Interviewer: What is the target, and where does the binder sit?

Designer: It is acylphosphatase from Leptospirillum ferrooxidans. A 93-residue minibinder lies against a target helix and the loops around it.

Interviewer: The target sequence is: MMSETPSGRPHFPTTAVTESIIVSGHVHGVGYRAFVLSHALRLGLWGKVRNQEDKTVLVVVSGLPDAIDQLVLELQKGPFGSRVDCVLRTSLGVAGEQSGPFVIDRDL

The starting binder is: SAAKRRAREGFGYALGDELVDLLADAAEAGLSPAETKREIRRLLRDFLRKNRDEMRRNGISRNEFLRFILEHKDRFGFDTSALLAVVREFLAQ

How are swaps assessed?

Designer: Structures and effects on binding are all computed, with nothing measured. Each round is compared with the incumbent, the best design so far.

Interviewer: Round 1 is D21N+A24E+E28I, in the binder's first helix. What do those residues touch?

Designer: D21 forms a salt bridge with target R33, while A24 rests against target R106 and E28 pairs with its charge. The set is predicted to be strongly deleterious. No reliable pose emerges, possibly because two acidic partners for the arginines disappear together.

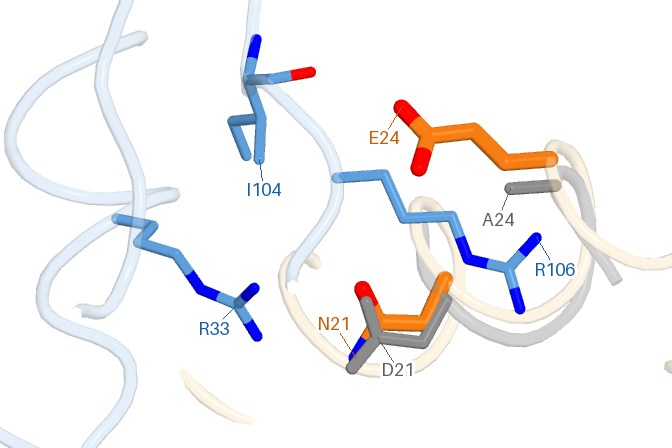
A24E and D21N near target R33, I104 and R106, with old side chains gray, new ones orange and target residues blue. These views use one predicted model apiece and draw its polar contacts as dashes; a bond that most other predictions lack is treated as absent in the text.

Interviewer: What about round 2, F11S+Y13L+A14P?

Designer: Y13 lies across target G31, A34, F35, S38 and P79; F11 grazes target F80, and A14 target G31. The prediction is strongly deleterious, with no dependable pose. Losing the broad tyrosine ring and putting proline in a helix are both plausible causes.

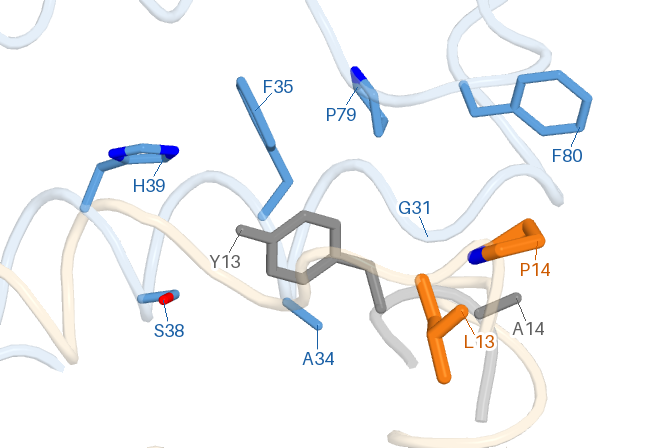
Y13L and A14P, overlaid on the earlier pose, near target G31, F35 and P79.

Interviewer: Round 3 is R6V alone.

Designer: R6 hydrogen-bonds to the backbone of target G78 and leans on target F80. Valine is predicted to be strongly deleterious. The binder's placement becomes uncertain, perhaps because a short, branched side chain lacks the reach and suits a helix poorly.

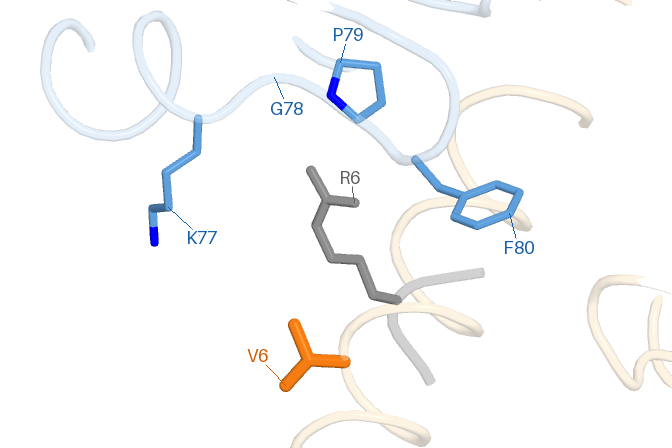
R6V, overlaid on the earlier pose, near target G78 and F80.

Interviewer: And A7S+D21N in round 4?

Designer: A7 sits against target F80, and D21 pairs with target R33. This too is predicted to be strongly deleterious, leaving no trustworthy pose. Serine adds polarity beside an aromatic ring and asparagine removes a charge; either could be responsible.

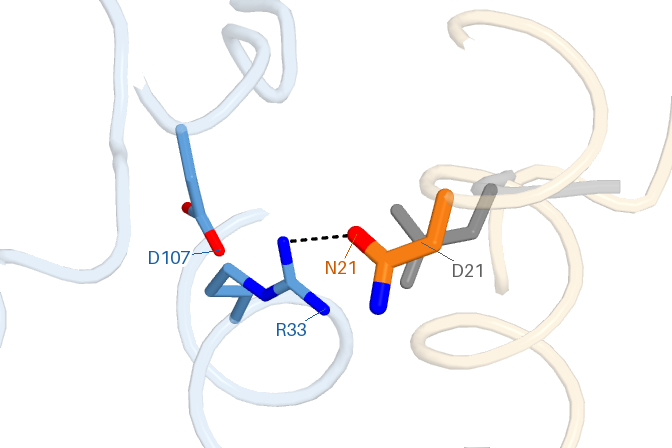
D21N with target R33 and D107.

Interviewer: Round 5 brings D74G+F76Y, in the third helix.

Designer: D74 has no lasting target contact, and F76 only brushes target L37. The pair is predicted to be beneficial and joins the incumbent. G74 still lacks a steady contact and Y76 still brushes L37, but binder F11 now settles against target F80. A small repositioning may be involved, since the local contacts don't explain the gain.

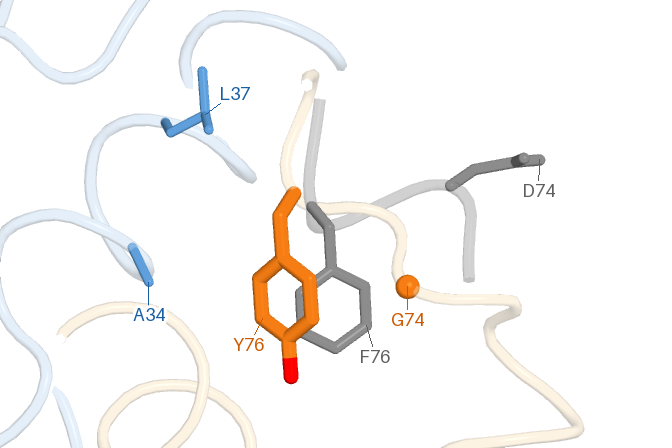
F76Y and D74G with target A34 and L37.

Interviewer: How does round 6, A7L+V20T, compare?

Designer: A7 touches target F80, and V20 target I104. The computed effect is strongly deleterious. Both new residues keep those partners, but binder F11 and E54 lose F80. Leucine may crowd the ring away from them, while threonine puts a hydroxyl into a hydrophobic contact.

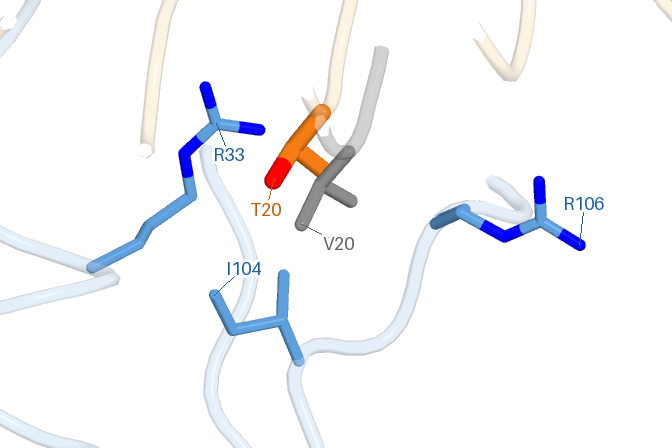
V20T with target R33, I104 and R106.

Interviewer: Round 7 combines R6L+A7V.

Designer: Both original residues contact target F80, and R6 also bonds to the target's G78 backbone. The combination is predicted to be strongly deleterious, without a convincing pose. Neither new side chain can donate a hydrogen bond, so hydrophobicity alone may not satisfy this loop.

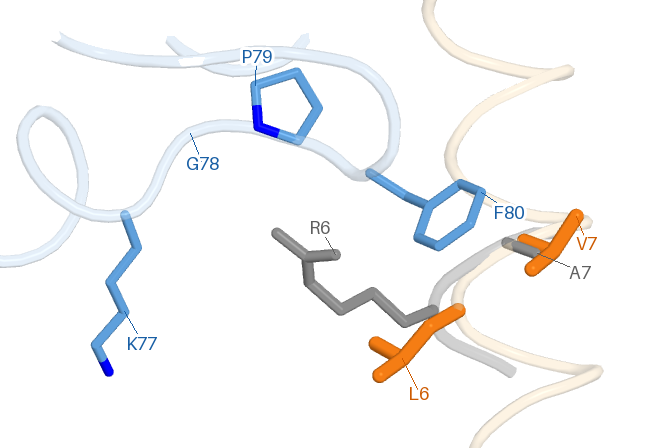
R6L and A7V with target G78, P79 and F80.

Interviewer: What happens with R6E+D53A+F68W in round 8?

Designer: R6 holds target G78 and F80, whereas D53 in the second helix and F68 in the third have no steady target partner. The result is predicted to be deleterious. E6 loses the hydrogen bond and merely skims F80, and binder F11 and E54 lose that ring too. Position 6 is the likeliest cause, though this round doesn't isolate it.

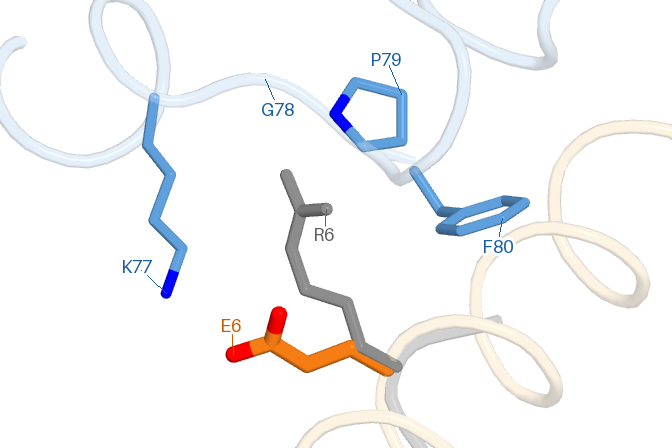
R6E with target K77, G78, P79 and F80.

Interviewer: Round 9 is R6Q+F11V+N58D.

Designer: R6, F11 and the second helix's N58 all meet target F80, with R6 also bonding to target G78. Replacing them is predicted to be strongly deleterious. No clear pose remains, plausibly because several sides of the cradle around F80 change at once.

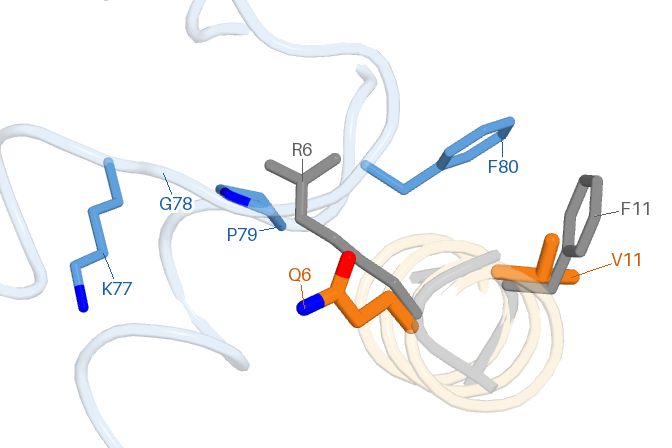
R6Q and F11V, overlaid on the earlier pose, near target G78 and F80.

Interviewer: And round 10, G77R?

Designer: Binder G77 lies in a loop, just within reach of target L37 and L41. Arginine is predicted to be strongly deleterious here. The pose is unresolved, so contacts offer no explanation; this version of the binder may struggle to accommodate a long side chain in place of glycine.

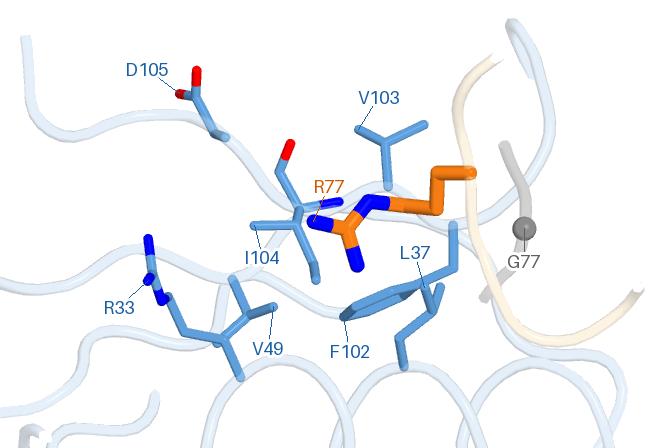
G77R, overlaid on the earlier pose, near target L37, F102 and I104.

Interviewer: Round 11 takes R6E by itself.

Designer: R6 again starts with its bond to target G78 and its contact with target F80. The swap is predicted to be deleterious. E6 only grazes F80, and binder F11 loses its contact there. Glutamate cannot donate arginine's hydrogen bond, which probably contributes, although it costs less than valine did in the starting design.

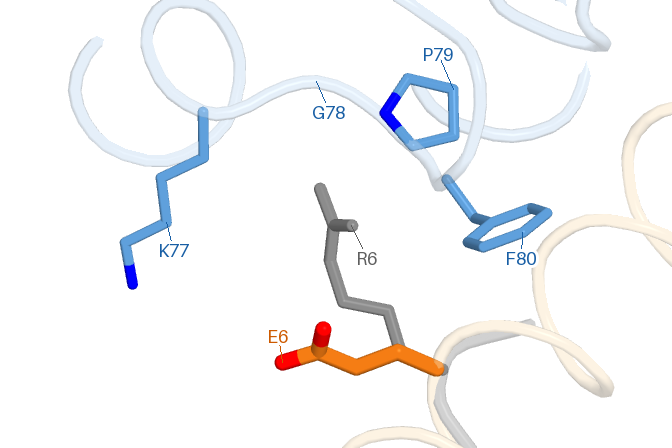
R6E beside the target's K77 to F80 stretch.

Interviewer: What of A7K+Y13F+D21E in round 12?

Designer: A7 meets target F80, Y13 covers the patch around target F35, and D21 pairs with target R33 and has a backbone hydrogen bond with target R106. The prediction is strongly deleterious, with no reliable placement. Two swaps look conservative, but a lost hydroxyl or a longer acid could matter, as could lysine's bulk.

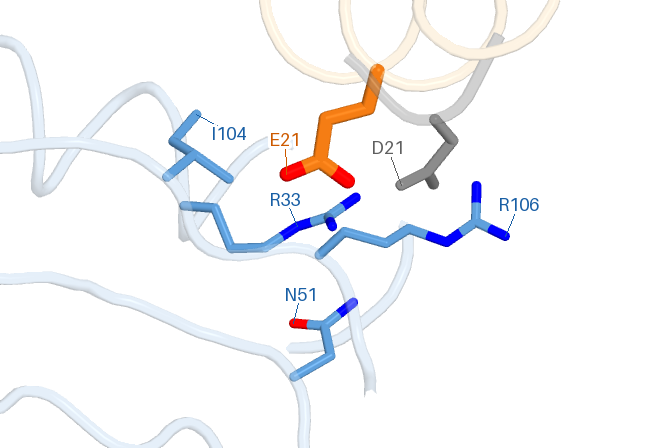
D21E, overlaid on the earlier pose, near target R33 and R106.

Interviewer: Round 13 is A14M.

Designer: A14, in the first helix, makes only glancing contact with target V30 and G31. Methionine is predicted to be beneficial and is carried forward. M14 nestles against V30, suggesting that its flexible, hydrophobic side chain fills space alanine cannot reach.

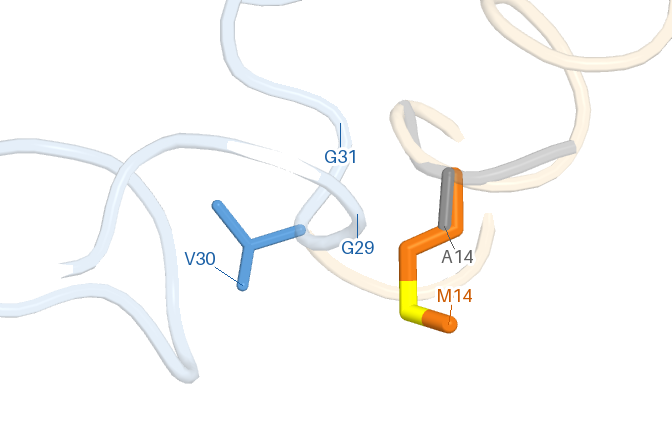
A14M with target G29, V30 and G31.

Interviewer: Round 14 returns to G77R, now with M14 present.

Designer: The glycine still lightly touches target L37 and L41. Once more the swap is predicted to be strongly deleterious, and the pose is uncertain. The added contact with target V30 apparently does not make room for it.

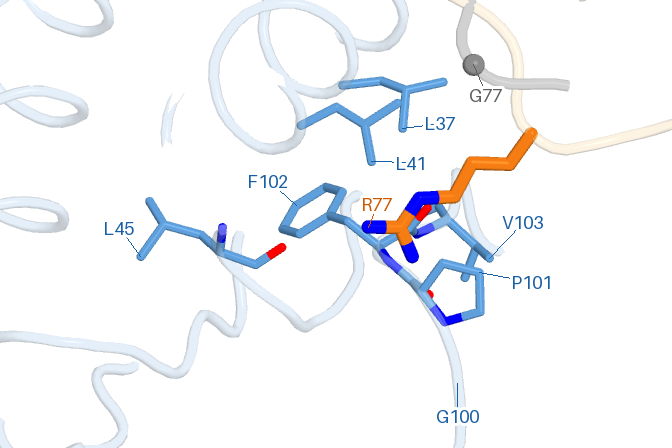
G77R, overlaid on the earlier pose, near target L37, L41 and F102.

Interviewer: How about R6E+V20Q in round 15?

Designer: R6 engages target G78 and F80, and V20 rests on target I104. Together the swaps are predicted to be strongly deleterious. E6 hardly reaches F80, although Q20 keeps I104 and binder D17 gains a hydrogen bond to the target's G31 backbone. R6E alone is milder, so a polar residue at 20 probably adds a cost.

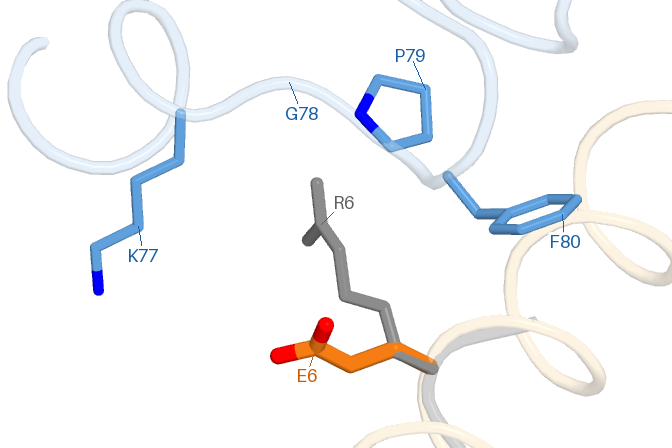
R6E near target G78, P79 and F80.

Interviewer: Round 16 pairs V20I+A24Q.

Designer: V20 contacts target I104, and A24 target R106. The pair is predicted to be deleterious. Both contacts persist, and Q24 adds hydrogen bonds to R106 and the I104 backbone, but binder D17 loses its bond to the target's R33 backbone. The larger side chains may shift the helix, gaining bonds at the expense of a better-placed one.

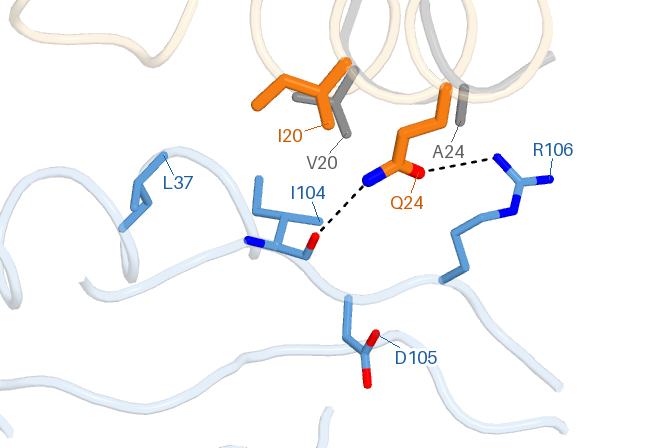
A24Q and V20I with target I104, D105 and R106.

Interviewer: And A7G+D17Y+F78V in round 17?

Designer: A7 touches target F80, and binder loop residue F78 touches target L37. D17 lies against target G31, forms a salt bridge with target R33, and hydrogen-bonds to the backbone of target Y32, R33 and A34. The set is predicted to be strongly deleterious, with no credible pose. Aspartate suits the exposed amides at the start of a helix, so its loss is a likely cause, though the other swaps also remove packing surface.

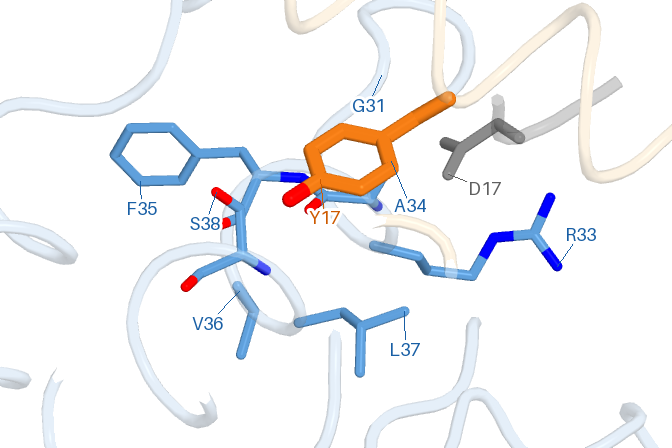
D17Y, overlaid on the earlier pose, near target G31, R33 and A34.

Interviewer: Round 19 is G16Q+E39A+G77R.

Designer: G16 in the first helix skims target A34, E39 in the second has no steady target contact, and G77 brushes target L37 and L41. This combination is predicted to be beneficial and becomes the incumbent. Q16 now rests on A34, and R77 lies against both leucines, presumably through its hydrocarbon stem. Since G77R alone is unfavorable, one or both companions probably help it fit, but no single swap can take the credit.

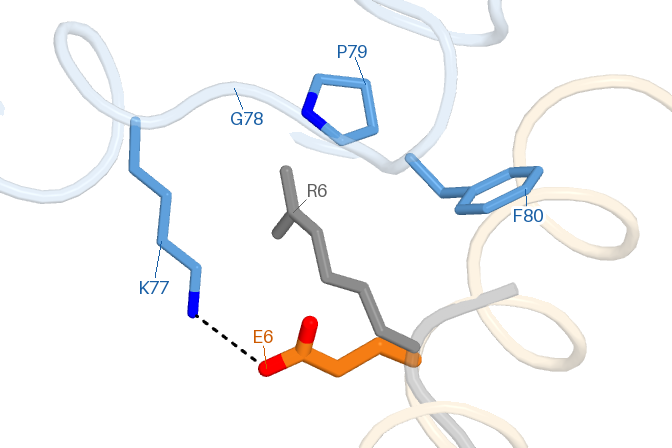
Interviewer: Which design is best overall?

Designer: The one carrying A14M+G16Q+E39A+D74G+F76Y+G77R.

Interviewer: Before its sequence, there is round 18 to place: R6E alone, made on the M14 incumbent ahead of round 19.

Designer: There R6 bonds to target G78 and lies against target F80, and the swap is again predicted to be deleterious. E6 keeps only a faint touch on F80, consistent with a need for arginine's reach and hydrogen bond, so round 19 retains R6.

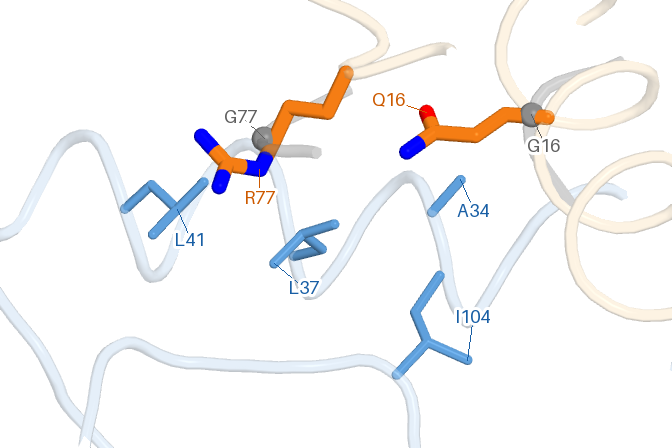
G77R and G16Q with target A34, L37, L41 and I104.

Interviewer: What is the best design's sequence?

Designer: It reads: SAAKRRAREGFGYMLQDELVDLLADAAEAGLSPAETKRAIRRLLRDFLRKNRDEMRRNGISRNEFLRFILEHKGRYRFDTSALLAVVREFLAQ

Relative to the start, its swaps together are predicted to be strongly beneficial, and the interface is modelled with confidence.

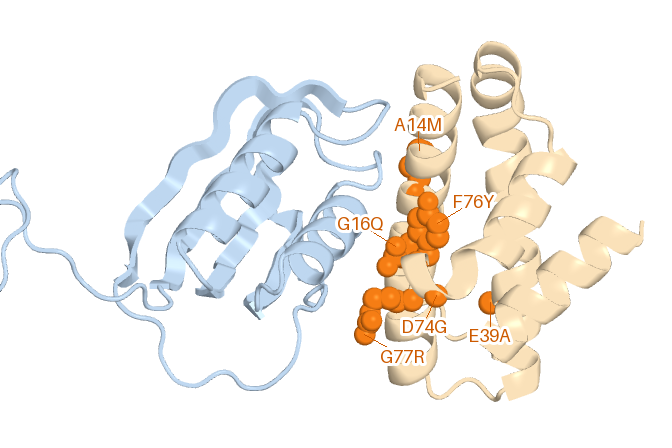
The whole complex, with the target pale blue, the binder pale orange and side chains that differ from the start as orange spheres.

Interviewer: What does this target want from a binder?

Designer: The predictions favor a first helix that carries most of the interface. Binder D17 caps the target helix and, with D21, pairs with target R33. Binder R6 reaches the target's G78 backbone and surrounds target F80 together with a small A7, an aromatic F11, E54 and N58. Binder Y13 covers the patch around target F35, while compact, nonpolar V20 and A24 meet target I104 and R106. Many of these preferences rest on contacts or combined swaps.

They also favor methionine at 14 against target V30, and arginine at 77 against target L37 and L41 when Q16 and A39 accompany it. They disfavor replacing R6, introducing G77R alone, and combinations that remove the acids facing target R33, enlarge position 7 or make position 20 polar.